Scientist: The target is a DUF2922 domain-containing protein from Anaerococcus: MTKTRIKMQFKDETGSTRIISIDRPREDITDTDVKNAMEEILAAKALSTKNGLLVEKVKAFKETVEQTDYKIA

The starting nanobody, numbered sequentially rather than by an antibody scheme, is: EVQLVESGGRLVRTGGSLRLSCAASGFTFRHFDMGWFRQAPGKEREVVAAIRSKDGSTTHASFVKGRFTISRDNAKNTVYLQMNSLKPEDTAVYYCAAGVPALSGPGYGYIYWGQGTQVTVSS

Modelled complex:
């Protein structure tokens, strides 16, 4: 089983980090698309679950997790 | 914190109508694309309808063609799903979602999700 997500890491007003994830991202997402998305999130004054506004982009990455079961019966 | 709170899900009979609401807070609502998704037991979550922030244009899944209508009210930070001519196969948990315009299209680019509201359509 393979699952792919895009993770966008921010800092909030207190310097704490927050990751926002997109499940099932489209295949053709570019660096510019991700940068623009992070900027839109900041411009929307999105609140951190912990400490107020998100204020700074930190990094973004694609994460792929692959699982293959062993037969143990 | 960012919150999306769905309401309006209940038991209805086949052929009935229902209106779902999703109240948004913790972000500037008018900047985000909005969508309704559903998930039946044992099935993957699927997009039902989406509405763009920029121009209010809508997209509806083919399986709801003509029966469901998405709308939004930016003054109330709310997105709606009007559901008509309900069928037993519409039974699912319905989720509201908010999407980032730079990454979004129907069914993708969504980063905030509600907890869902149960819709059950009886025979």
């Amino acid at each position: 089983m393979t699952k792919t997500r895009i993770k966008m890491q921010f800092k909030d007003e207190t310097g704490s980090t927050r990751i926002i994830s997109i499940d099932r991202p489209r295949e053709d997402i570019t660096d510019t698309d991700v940068k623009n998305a992070m900027e839109e999130i900041l411009a929307a004054k999105a609140l951190s679950t912990k400490n107020g506004l998100l204020v700074e982009k930190v990094k973004a990455f694609k994460e792929t997790v692959e699982q293959t079961d062993y037969k143990i019966a | 914190e960012v919150q999306l709170v769905e309401s309006g899900g209940r038991l209805v009979r086949t052929g009935g109508s229902l209106r779902l609401s999703c109240a948004a807070s913790g972000f500037t609502f008018r900047h985000f694309d909005m969508g309704w998704f559903r998930q039946a037991p044992g099935k993957e979550r699927e997009v039902v309808a989406a509405i763009r922030s920029k121009d209010g244009s809508t997209t509806h899944a083919s399986f709801v063609k003509g029966r469901f209508t998405i709308s939004r009210d930016n003054a109330k930070n709310t997105v709606y799903l009007q559901m008509n001519s309900l069928k037993p196969e519409d039974t699912a948990v319905y989720y509201c979602a908010a999407g980032v315009p730079a990454l979004s299209g129907p069914g993708y680019g969504y980063i905030y999700w509600g907890q869902g509201t149960q819709v059950t359509v009886s025979s």

Colleague: Every structure and outcome here comes from a computer prediction, with nothing measured at the bench.

Scientist: What do G26S and T28R, in the binder's CDR1, do in the first round?

Colleague: Predicted binding is about the same, so the starting design remains the parent sequence. The binder's G26 and T28 make backbone hydrogen bonds with target L47 and A44. Both bonds disappear: S26 only grazes target A46, while R28 still rests against A44. The contacts don't explain why that costs so little.

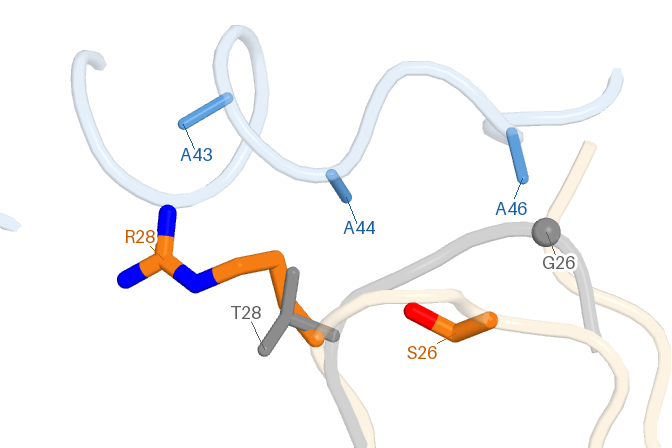
G26S and T28R near target A43, A44 and A46, with the old binder laid onto the new pose, old side chains gray, new ones orange and target residues blue. Each close-up shows one of several predicted models, with close polar atoms joined by dashes; the discussion ignores those that don't recur across predictions.

Scientist: What about Y108D and I111Y, in CDR3?

Colleague: That pair underperforms in silico. In the parent sequence, Y108 lies against target R26, and I111 nestles among target I20, I22 and I41. The variant has no reliable pose, so I can only infer that a tyrosine is too bulky among those isoleucines, or that aspartate cannot replace the ring's packing.

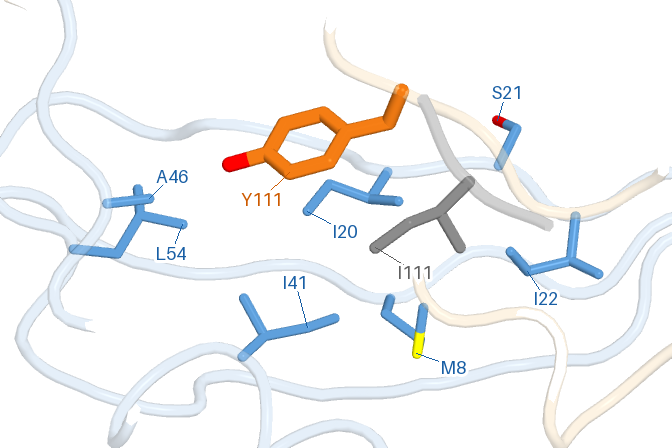
I111Y with target residues including I20, I22 and I41.

Scientist: How do V100R and L103H fare, earlier in that loop?

Colleague: The variant is predicted to bind worse. The binder's V100 sits on the target helix at A37, E40 and I41, while L103 reaches target I22, I29, D33 and A37. The new side chains can't be placed with confidence, but burying charged or polar groups on this largely greasy surface is probably costly.

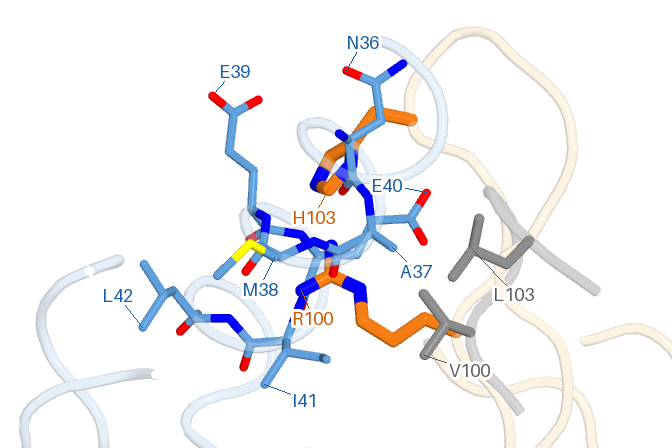
V100R and L103H, laid onto the earlier design's pose, with target residues including A37, E40 and I41.

Scientist: And G109A with Y110H, also in CDR3?

Colleague: They come out about level in silico, and the parent sequence stays. Alanine, like glycine, just brushes target I22. Y110 skims target S21 and I22, whereas H110 has no lasting contact, and the binder's Y108 comes off target R26. With so little contact at 109 and 110, there may be little to lose.

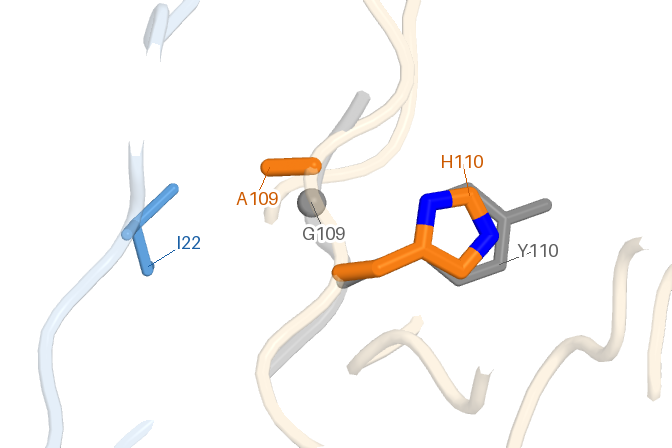
G109A and Y110H beside target I22.

Scientist: What happens with V100T and G109Y?

Colleague: Predicted binding is worse, and no dependable pose emerges. Threonine has valine's shape but would bring a hydroxyl toward target A37 and I41. Tyrosine puts a large ring near target I22 and removes glycine's backbone freedom. Either could be responsible.

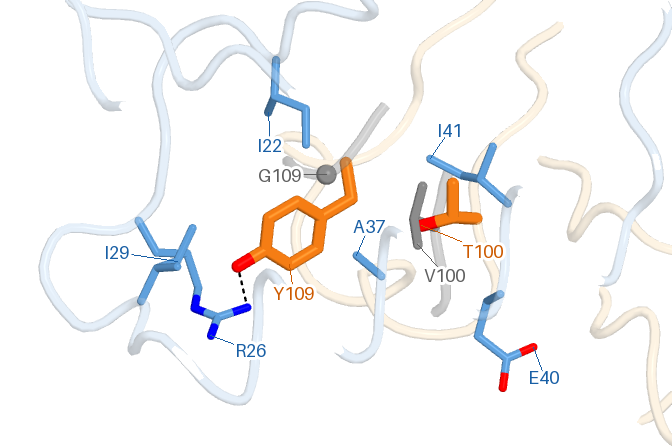
V100T and G109Y with target residues including I22, A37, E40 and I41.

Scientist: Suppose the mutations are L103I and G109L.

Colleague: This design underperforms the parent sequence in silico. Isoleucine keeps position 103 hydrophobic for target I22, I29 and A37, though it branches closer to the backbone. Leucine at 109 adds bulk where glycine hardly meets the target. Crowding is plausible, but the pose is uncertain and the two effects can't be separated.

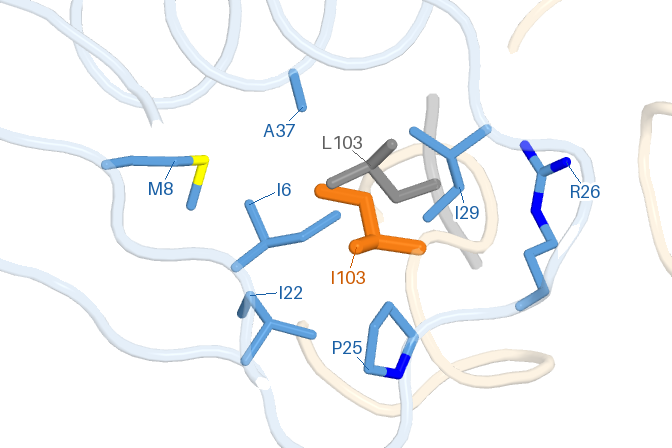
L103I with target residues including I22, R26, I29 and A37.

Scientist: How does the round with G109F and I111N go?

Colleague: It gives a binder predicted to bind worse, with no trustworthy placement. Asparagine's amide seems a poor match for target I20, I22 and I41, the hydrophobic neighbors of binder I111. A large residue at 109 again accompanies a loss, though it is never the only change.

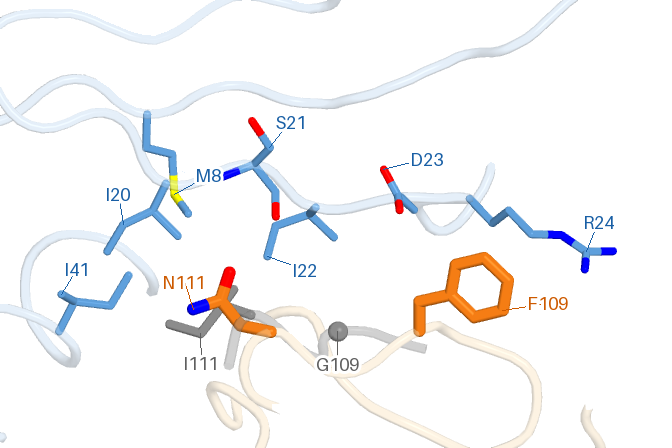
G109F and I111N with target residues including I20, I22, D23 and I41.

Scientist: What comes of A102S and L103I, side by side in CDR3?

Colleague: Together they outperform the parent sequence by a wide margin in silico, and both are carried forward. S102 keeps alanine's backbone hydrogen bonds to target R26 and E40 and its contacts with N36 and A37, and its hydroxyl adds a bond to E40. I103 meets the same target residues as leucine.

Elsewhere in the loop, P101 eases away from target E40, G109 gains backbone-to-backbone bonds with target D23 and R24, and Y110 gains one with D23. The pair may settle CDR3 against the end of the target's strand, but neither mutation can take the credit alone.

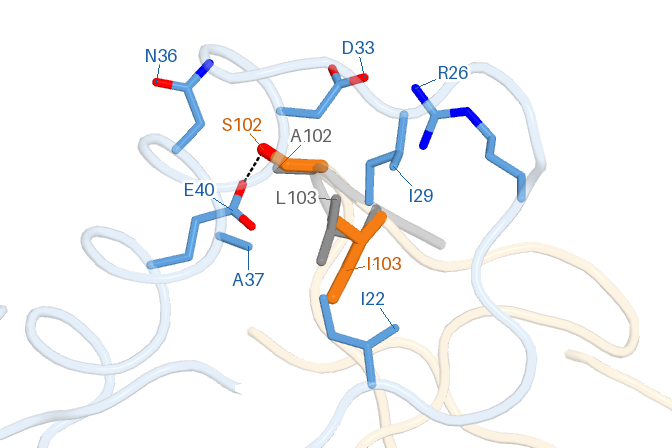
A102S and L103I with target residues including I22, R26, I29, A37 and E40.

Scientist: From this new parent sequence, what do S102A and Y110D do?

Colleague: The result is predicted to bind far worse and has no convincing pose. Alanine lacks the hydroxyl that bonds to target E40. Aspartate at 110 would put a negative charge where the binder's backbone pairs with the acidic target D23, so repulsion may contribute too.

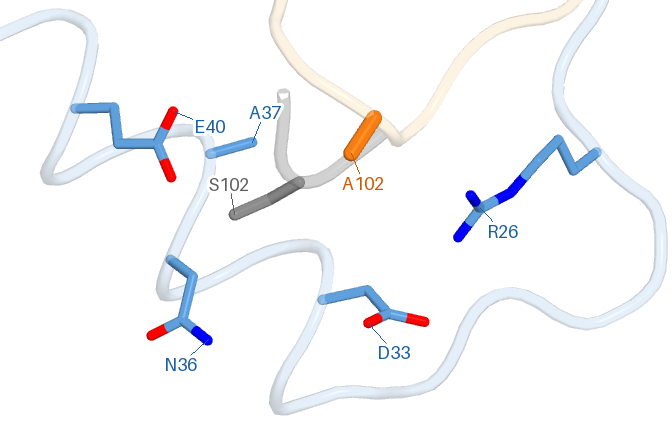
S102A with target R26, D33, N36, A37 and E40.

Scientist: And Y108E with I111L?

Colleague: They underperform heavily in silico. Y108 lies against both R24 and R26 of the target, while glutamate keeps only R26, despite its complementary charge. L111 still touches target I20 and I22 but loses I41. The ring's broad surface may matter, as may isoleucine's ability to span strand and helix.

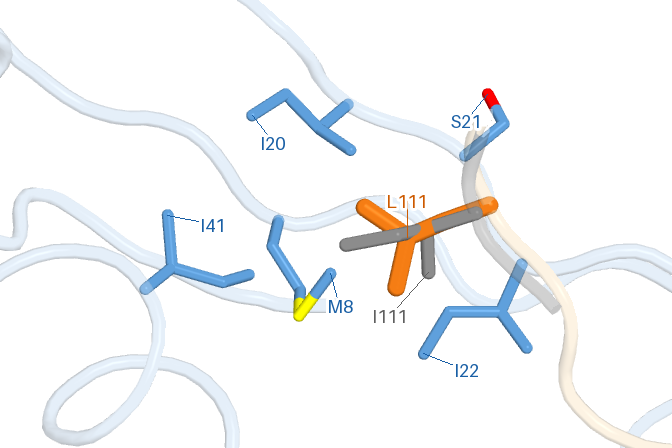
I111L with target M8, I20, S21, I22 and I41.

Scientist: What if P101L is combined with S102A?

Colleague: Binding is expected to be much worse, and the variant can't be positioned reliably. P101 only grazes target E40, but its rigid ring may help shape the loop. The serine hydroxyl that reaches E40 is also gone. Both reversions to alanine accompany large losses, which fits a role for serine without isolating it.

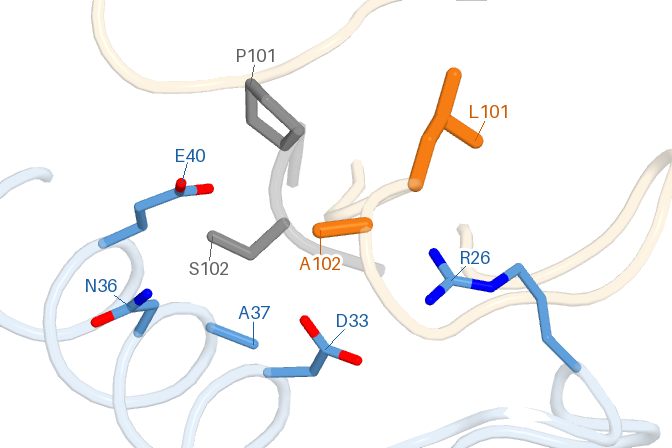
P101L and S102A with target R26, D33, N36, A37 and E40.

Scientist: How about Y110F and I111T?

Colleague: That variant is predicted to bind worse. F110 preserves the backbone bond to target D23, which needs no tyrosine hydroxyl. T111 touches target I20, S21 and I22 but no longer I41, and binder S102 slips off target N36 and A37. A new contact between framework V2 and target A46 apparently fails to offset the looser fit on the helix.

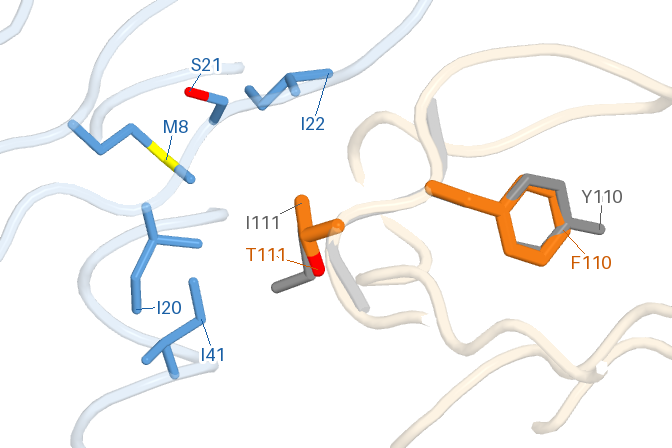
Y110F and I111T with target M8, I20, S21, I22 and I41.

Scientist: What does F27H in CDR1 do alongside Y110Q in CDR3?

Colleague: In silico, the pair greatly underperforms. Q110 retains the backbone bond to target D23. H27 lies on target L47 instead of phenylalanine's partner A46, and binder G26 and T28 lose their backbone pairing with L47 and A44. S102 also loses target A37. CDR1 may be unseated, but those same bonds vanish at little cost in the first round, so losing either hydrophobic ring may matter more.

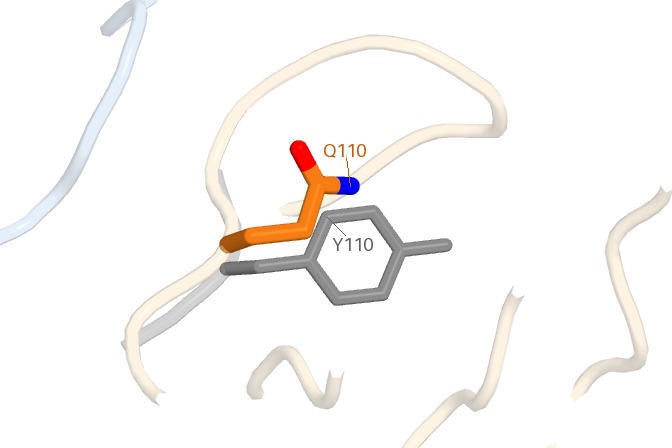
Y110Q, with no target residue close enough to be drawn.

Scientist: And F27E together with I103M?

Colleague: Far worse binding is predicted, with no clear pose to inspect. Glutamate would bring a charge to where F27 covers target A46. Methionine is hydrophobic, but longer and more flexible than isoleucine, and may fit less neatly among target I22, I29, D33 and A37.

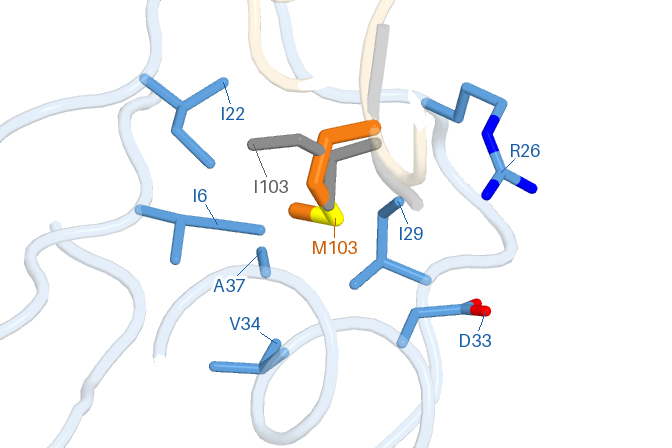
I103M with target residues including I22, I29, D33 and A37.

Scientist: Where do P101N and Y108D, both in CDR3, leave the design?

Colleague: It underperforms the parent sequence by a long way in silico. N101, like proline, hardly reaches target E40. D108 keeps target R26 but loses R24, as glutamate does. Nearby bonds rearrange: binder S102 gains hydrogen bonds to the backbone of target D33 and A37 but stops packing against A37, and I103 takes over its bond to R26. An acid at 108 seems a poor substitute for the ring, though losing proline could also reshape the loop.

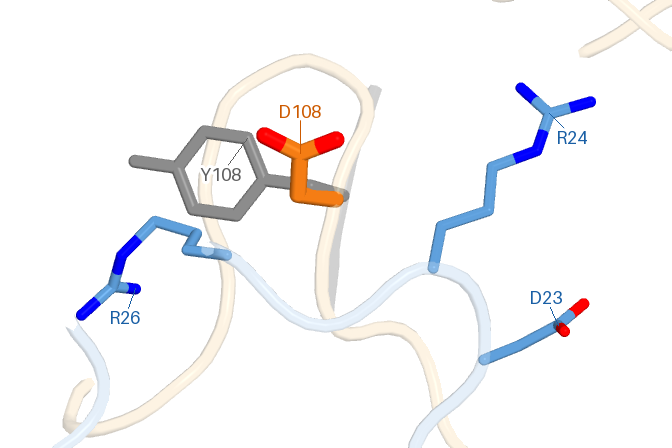
Y108D with target D23, R24 and R26.

Scientist: What is the effect of V100I and I111L?

Colleague: The binder is predicted to bind much worse. Position 100 moves from target A37 and E40 to E40 and I41, while L111 again loses I41. In CDR1, G26 loses its backbone bond with target L47, and T28 loses both backbone pairing and packing with A44. Both mutations preserve hydrophobicity, so shape probably matters here, perhaps by setting how the whole binder sits.

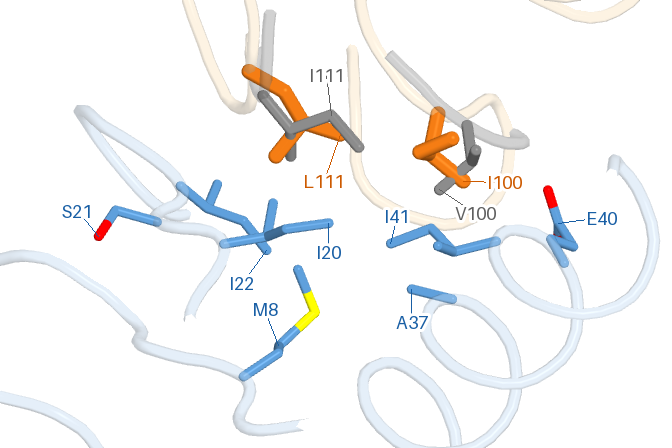
V100I and I111L with target residues including I20, I22, A37, E40 and I41.

Scientist: What about H31L in CDR1 and G99S in CDR3?

Colleague: This variant outperforms the parent sequence in silico and takes its place. L31 rests on target A44, as histidine does, and neither glycine nor serine at 99 holds a steady target contact. Leucine may suit alanine's methyl group better, or serine may stiffen CDR3, but the contacts at these positions don't explain the gain.

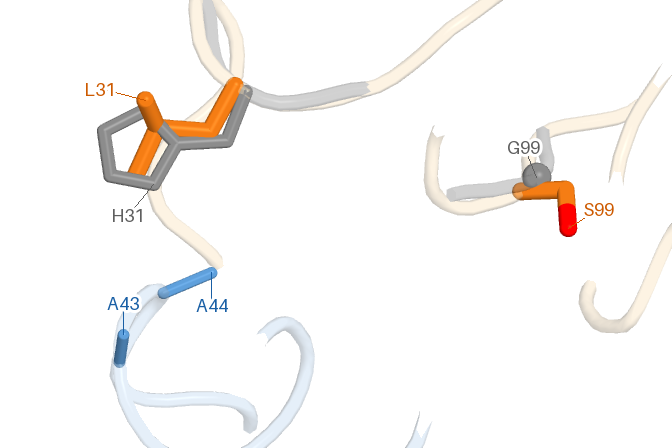
H31L and G99S with target A43 and A44.

Scientist: Which design comes out best overall?

Colleague: The one carrying H31L, G99S, A102S and L103I, which has a confidently modelled interface and is predicted to bind far better than the start: EVQLVESGGRLVRTGGSLRLSCAASGFTFRLFDMGWFRQAPGKEREVVAAIRSKDGSTTHASFVKGRFTISRDNAKNTVYLQMNSLKPEDTAVYYCAASVPSISGPGYGYIYWGQGTQVTVSS

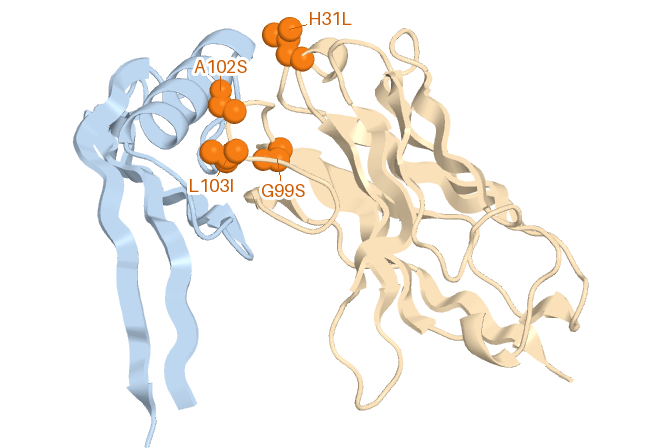
The whole final complex, with the target pale blue, the binder pale orange and side chains that differ from the start as orange spheres.

Scientist: So what does this target want from a binder?

Colleague: The mutations all come in pairs, so single-position preferences are inferences. The predictions favor a CDR3 that covers the hydrophobic surface between the target's strand and helix with branched side chains: V100 on target A37 and I41, I103 among I22, I29 and A37, and I111 across I20, I22 and I41. Around these, they favor serine at 102 bonding to target E40, tyrosine at 108 against target R24 and R26, and G109 and Y110 pairing with the target backbone around D23. In CDR1, they favor hydrophobic F27, L31 and F32 over target A44 and A46, with G26 and T28 supplying backbone bonds.

They argue against polar residues at binder positions 27, 100, 103 and 111, acids at 108 or 110, bulk at 109, and giving up P101 or S102. Even swaps between similar hydrophobic residues at 100 and 111 deserve caution, because this surface appears to select for shape as well as chemistry.